The target is a bacterial flavodoxin-like domain-containing protein.

Target sequence: MSKALIVFATRSGQTERIAELIAEGLRMTGMEVDIKNASTIKDPAELNGYDAYLFGSATYHGEMMPSMKQLLFLAEKADLEGKCGGSFGSYGWSGEAPPRIFDTMKNIYKMKMGGDCLRLKTVSLEGGTQMAQGYGKEIGKLAA

Starting nanobody (VHH), numbered sequentially along the chain: EVQLVESGGGLVQAGGSLRLSCVASGIIISNNILAWYRQPPGNERDWVATIGTRRITYADSVKGRFTVSRDNAKNTLYLQMNSLEPEDTATYYCWDLRREIWGQGTLVTVSS

The two are predicted to dock like this:
């Protein structure tokens, strides 16, 4: 059975909510999904052993959350090359974190990226639930 | 406190070579993940190469022509650029992944 790891860093809880909806989408494709807060991951080895990875961060003052910056540093030391990747996050103003995470996963880790990154102002507006679940399905199909 | 300072840019003819330097202060480069990016005139910043803790990776457009190295004693990252083409004209930036800190850049102009 294929496995996915979602790691999130959140300010208000909205990015965590997006992670949960993405997980539902991944599970609809038959994947087993683990969801972890970035702050709880201390060793690169904790990132190994999955077929798909989604890293998500809220954007604060144009930057990703510090715990996601630290996660990206650890993830360079993990076995991510060639694995499926995606990035996501909530935003209030501009939402710079998801594209920066996407670039890192694609170019630095050499991951196989699904479409684009996912940015949502809020999951409760304008089909946010469907967009997040759909993103999960997209990545799940890529990993199949 | 953390600074990255690029140097070594200039005007060079197509087919020529140039070596860029990025001197770091406030971090130890052997313990960090650094990259070269470039911004062609009027365009967005593009990834060029990364030197990580385990491997060095390159953009397809520069593979075989550009080499990244570091000198730990001088706390300096290098970009050796060979077989330069006019399309390599850009401001070249050094970048630290963990802190998302950029240098000020050094301009490389490749003439026909």
């Amino acid at each position: 059975m294929s496995k996915a790891l979602i790691v999130f860093a959140t300010r208000s809880g909205q990015t965590e909510r997006i992670a949960e909806l993405i997980a539902e989408g991944l599970r609809m494709t038959g994947m087993e999904v683990d969801i972890k807060n970035a702050s709880t991951i201390k060793d690169p080895a904790e990132l190994n052993g999955y077929d798909a990875y989604l890293f998500g961060s809220a954007t604060y003052h144009g930057e990703m959350m510090p715990s996601m910056k630290q996660l990206l540093f650890l993830a360079e030391k993990a076995d991510l090359e060639g694995k499926c990747g995606g990035s996501f996050g909530s935003y209030g103003w501009s939402g710079e974190a998801p594209p920066r995470i996407f670039d890192t996963m694609k170019n630095i880790y050499k991951m196989k990226m699904g479409g684009d990154c996912l940015r949502l102002k809020t999951v409760s507006l304008e089909g946010g639930t469907q967009m997040a679940q759909g993103y999960g399905k997209e990545i799940g199909k890529l990993a199949a | 406190e953390v600074q990255l300072v690029e140097s070594g840019g200039g005007l060079v003819q197509a087919g020529g070579s140039l070596r860029l330097s990025c001197v770091a202060s406030g971090i130890i480069i052997s313990n960090n993940i650094l990259a070269w990016y470039r911004q062609p005139p009027g365009n967005e910043r593009d990834w060029v190469a990364t030197i990580g803790t385990r491997r060095i990776t390159y953009a397809d457009s520069v593979k075989g022509r550009f080499t990244v190295s570091r000198d730990n004693a001088k706390n300096t990252l290098y970009l050796q650029m060979n077989s330069l083409e006019p399309e390599d004209t850009a401001t070249y930036y050094c970048w630290d992944l963990r802190r998302e800190i950029w240098g000020q850049g050094t301009l490389v102009t490749v003439s026909s």

All structures here are predicted, and every verdict on binding is computed from those models, not measured.

The first mutant, I33M in the binder's CDR1, is predicted to impair binding severely. I33 rests against target F73 and E76, whereas with methionine the nanobody has no reliable placement. A compact, branched side chain may fit beside the aromatic ring better than a long, flexible one. The starting design remains the template, the best design so far and the base for the next edit.

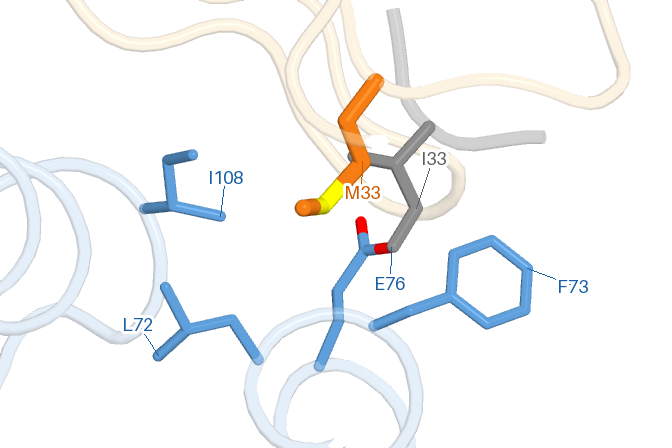
I33M is shown with the old side chain in gray, the new one in orange and target L72, F73, E76 and I108 in blue. In every panel, a dashed line is a polar contact in that particular model; the discussion ignores those that don't recur across predictions.

With L97D in CDR3, predicted binding is much weaker. Leucine lies against target L72 and F73, and the aspartate mutant cannot be docked with confidence. Pressing a carboxylate onto these hydrophobic residues probably strips it of water without supplying a polar partner.

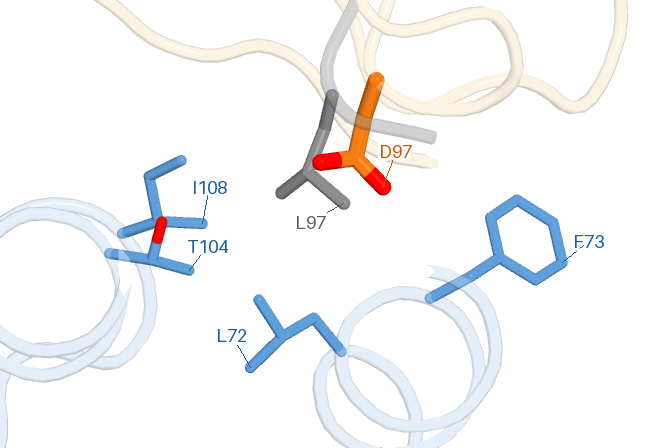
L97D is overlaid on the template's pose, beside target L72, F73, T104 and I108.

R54Y in CDR2 is predicted to improve binding. Arginine contacts target K77, hydrogen-bonds to the A78 backbone and forms a salt bridge with D79. Tyrosine gives up the latter two but lies against both E76 and K77, with a backbone hydrogen bond to E76. Binder R55 also gains a backbone bond to E76, and both it and binder I33 reach target I108. Meanwhile, binder T53 loses a hydrogen bond to E76 and its K77 contact, and binder W47 leaves target K110. The benefit may come from this reseating of the loop as much as from the ring. R54Y joins the template.

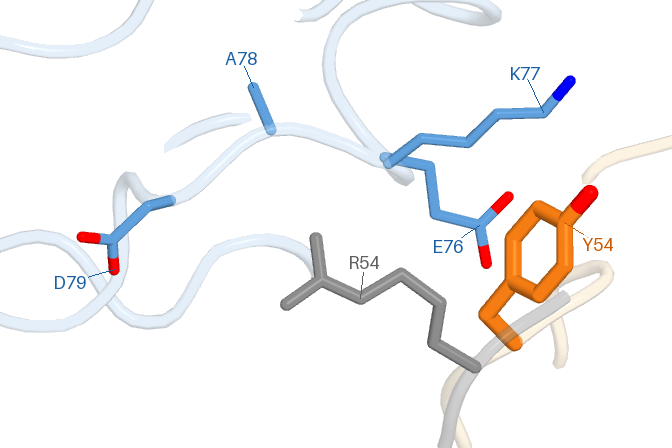
R54Y appears with target E76, K77, A78 and D79.

The CDR3 mutant E100N ranks far worse than the new template. Binder E100 forms salt bridges with target K69 and R100 and hydrogen-bonds to the M64 backbone, while asparagine yields no dependable bound model. The negative charge appears to be worth keeping between two basic residues, even with the like charge of target E63 nearby.

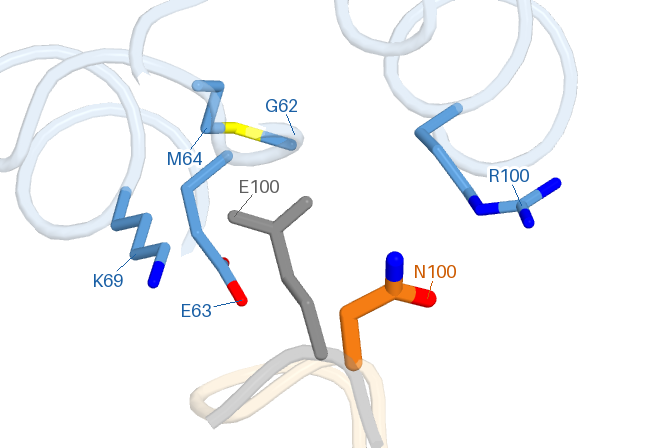
Target G62, E63, M64, K69 and R100 surround the binder's E100N edit.

Predicted binding is stronger with R99K, also in CDR3. Arginine and lysine both only graze target E63 and K69, and both are positive, so the contacts do not explain the gain. The template now carries R54Y and R99K.

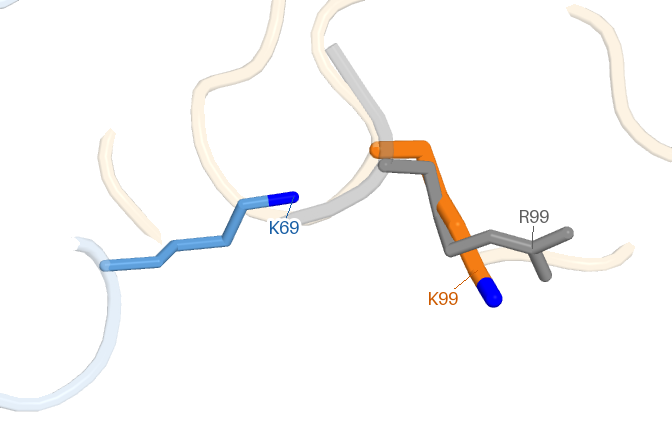
R99K is drawn next to target K69.

With L97F, the modelled interface deteriorates sharply. Phenylalanine keeps leucine's contacts with target L72 and F73 and adds K69. Elsewhere, binder T53 regains its hydrogen bond to target E76, binder Y54 stops resting on that glutamate, and binder E100 parts from target E63. These scattered shifts suggest that the ring is too bulky and displaces its neighbours, outweighing the added contact. Leucine stays.

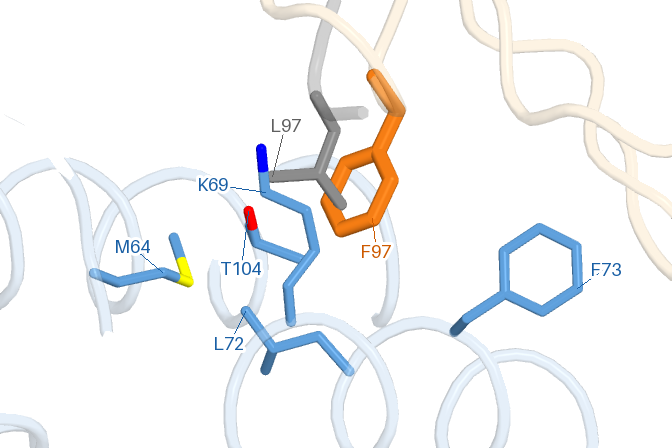
L97F is shown among target M64, K69, L72, F73 and T104.

T50V in CDR2 is predicted to be highly damaging. Threonine sits against target I108, and although valine is similar in shape and more hydrophobic, no convincing complex emerges. The target contact does not account for this; perhaps the hydroxyl supports the nanobody's own structure.

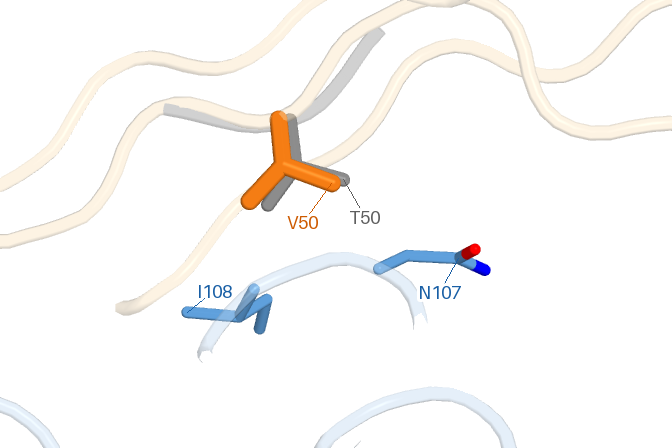
T50V appears beside target N107 and I108.

Y54H makes predicted binding much weaker. Histidine retains the backbone hydrogen bond to target E76 and the contact with K77, but no longer lies against E76, which gains a hydrogen bond from binder T53. The larger tyrosine ring may cover these two target side chains more fully, and the template keeps it.

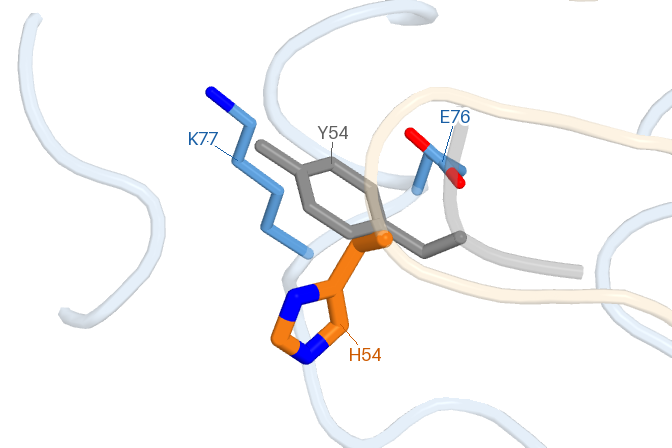
Y54H is drawn with target E76 and K77.

The mutant T57Y, in CDR2, ranks far worse. Threonine hydrogen-bonds to the backbone of target N107 and touches K110, whereas the tyrosine mutant has no well-defined position on the target. A site this close to the target's main chain probably suits a short hydroxyl side chain and leaves little room for a ring.

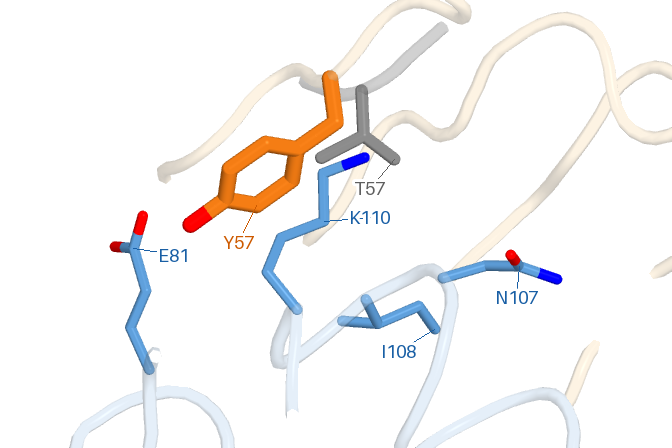
Target E81, N107, I108 and K110 are shown around T57Y.

N31Y in CDR1 is predicted to impair binding greatly. Asparagine only brushes target F73, and tyrosine makes no consistent contact with the target. So small a change in contacts leaves the loss unexplained, though an altered CDR1 shape is possible.

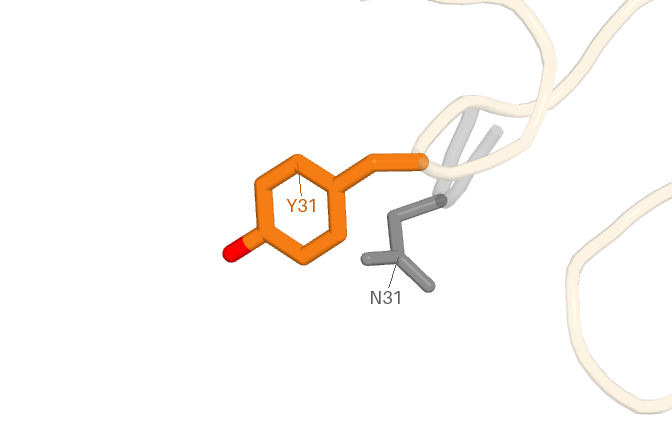
N31Y is shown with no target residue near enough to draw.

The modelled interface deteriorates markedly with R98L in CDR3. The backbone hydrogen bond to target K69 survives, but leucine loses arginine's contact with target F73, and binder L97 comes off that ring too. Arginine's length and flat guanidinium group may give it a reach that leucine lacks, despite leucine's greater hydrophobicity.

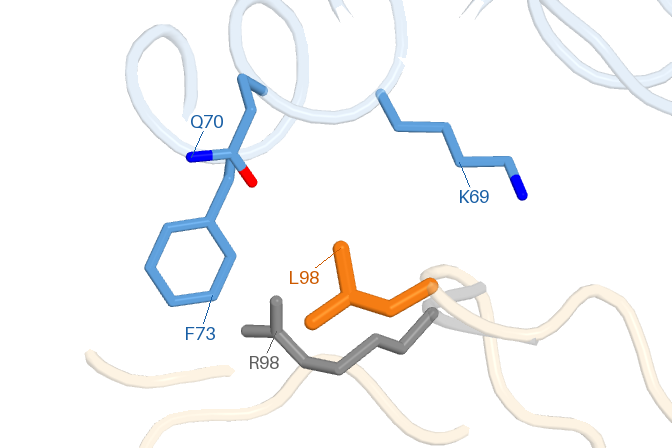
R98L appears with target K69, Q70 and F73.

R55Y in CDR2 is predicted to be very damaging. Arginine forms a salt bridge with target E81, lies against E76 and I108, and makes hydrogen bonds involving backbone atoms with both. With tyrosine, the binding mode becomes uncertain. A neutral, rigid ring presumably cannot replace a flexible chain with a positive tip, even though the same swap helps one position earlier.

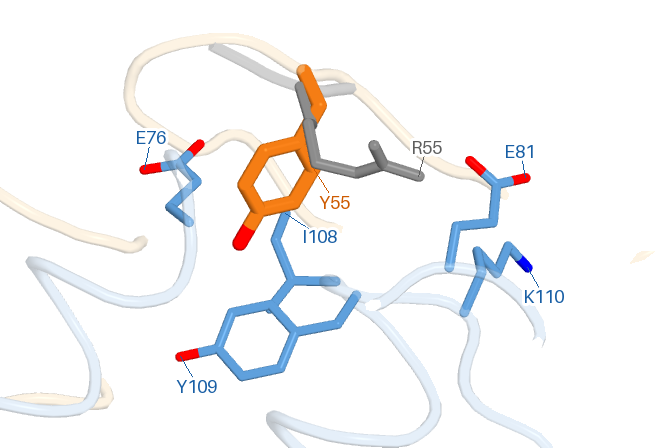
R55Y is overlaid on the template's pose, near target E76, E81, I108, Y109 and K110.

T53V in CDR2 is predicted to be advantageous. Threonine and valine make the same backbone hydrogen bond to target E76, so the contacts offer no direct explanation. One possibility is that the hydroxyl, which has no target partner in the template, is better replaced by a methyl group. T53V is carried forward with R54Y and R99K.

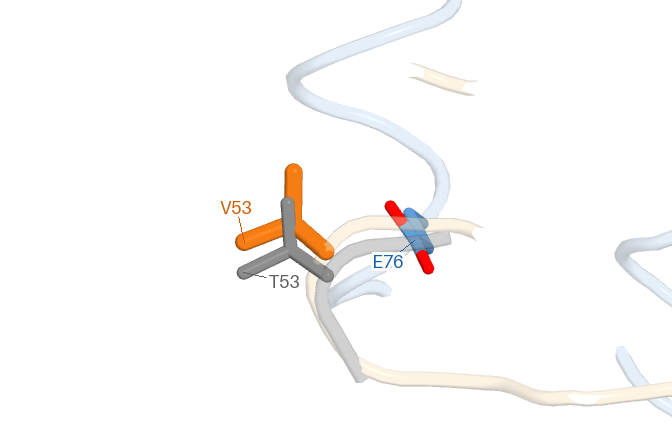
T53V is drawn beside target E76.

Against this template, N32S in CDR1 ranks far worse. Both residues make only glancing contact with target F73, but the interface shifts around them. Binder I33 gains contact with target E76, binder V53 reaches F73, and binder R98 trades its backbone bond to target K69 for a hydrogen bond to Q70. Binder L97 loses F73, and binder E100 no longer presses against target R100. Asparagine may therefore help to position the loops, and it is retained.

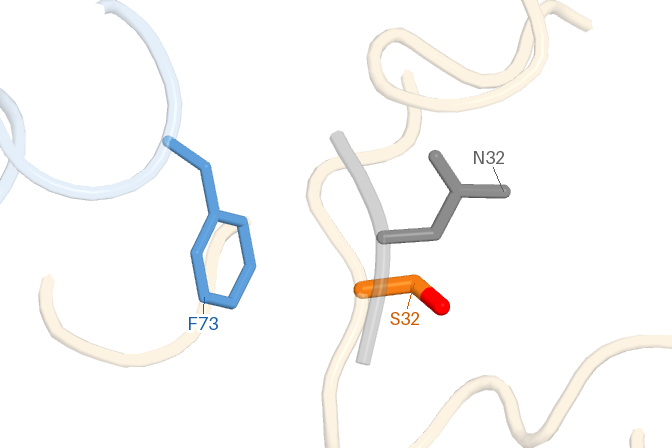
N32S is shown next to target F73.

Predicted binding is far weaker with I33T. In the template, isoleucine leans on target F73, while the threonine mutant finds no trustworthy bound arrangement. Threonine keeps the branching but is smaller and polar. Taken with I33M, this suggests that the site needs both isoleucine's shape and its hydrophobicity.

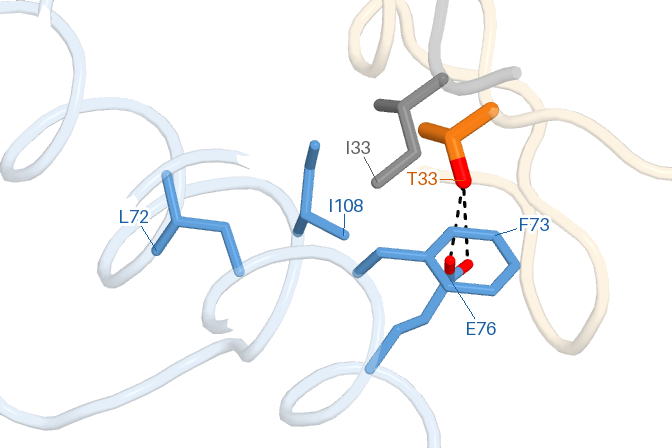
I33T appears among target L72, F73, E76 and I108.

L97T is predicted to impair binding heavily. Leucine's fit against target L72 and F73 gives way to a complex too uncertain to interpret. With charged aspartate, bulky phenylalanine and small, polar threonine all faring badly, the position seems to call for a medium-sized aliphatic side chain.

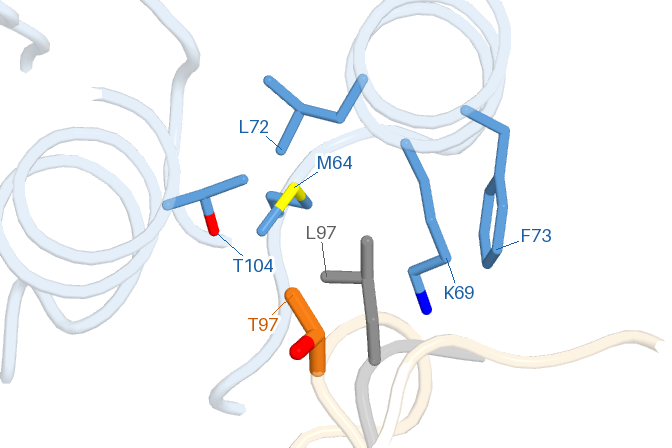
L97T is overlaid on the template's pose, with target M64, K69, L72, F73 and T104.

The mutant N32I also ranks much worse, leaving the template unchanged. Asparagine scarcely meets target F73, yet with isoleucine the nanobody cannot be placed reliably. Since a small polar replacement and a hydrophobic one both do poorly, a role for asparagine in loop conformation is plausible, though the contacts do not establish it.

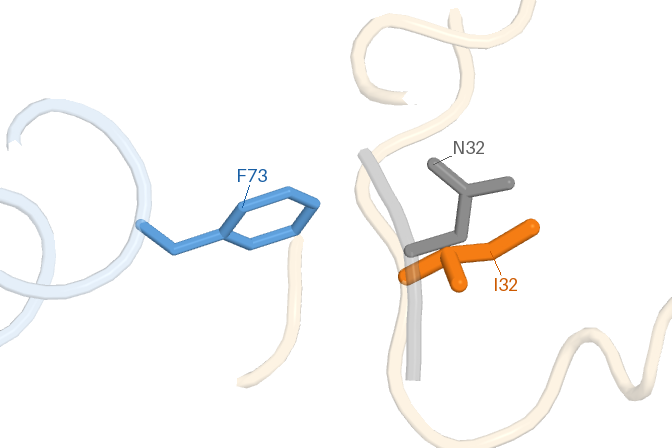
N32I is drawn with target F73.

The best design overall combines T53V, R54Y and R99K. It ranks far better than the starting nanobody, and its interface is predicted with confidence.

Final sequence: EVQLVESGGGLVQAGGSLRLSCVASGIIISNNILAWYRQPPGNERDWVATIGVYRITYADSVKGRFTVSRDNAKNTLYLQMNSLEPEDTATYYCWDLRKEIWGQGTLVTVSS

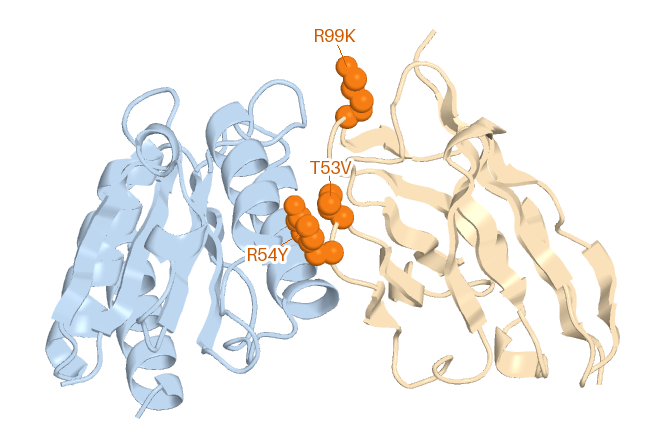
The final complex shows the target in pale blue and the binder in pale orange, with the side chains changed by T53V, R54Y and R99K as orange spheres.

The predictions favor a binder that fits closely over target L72 and F73 and pairs charges on either side. At the hydrophobic patch, they prefer isoleucine at binder position 33, leucine at 97 and a long arginine at 98. For the charges, they favor an acidic residue at binder position 100 to meet target K69 and R100, and arginine at 55 to meet target E81. Binder residues 53 to 55 hold target E76 through backbone hydrogen bonds, with valine preferred at 53 and tyrosine at 54. Threonines at binder positions 50 and 57 suit the surface around target N107, I108 and K110. Binder W47 and W95 also contact the target, at N107 and R100 respectively, but are untested.

The models disfavor polarity or extra bulk at binder positions 33 and 97, loss of the charges at 55 and 100, a large ring at 57 and removal of the hydroxyl at 50. They also caution against treating lightly contacting positions as free to vary: lysine is preferred to arginine at 99, and every replacement tried for binder N31 or N32 greatly weakens predicted binding.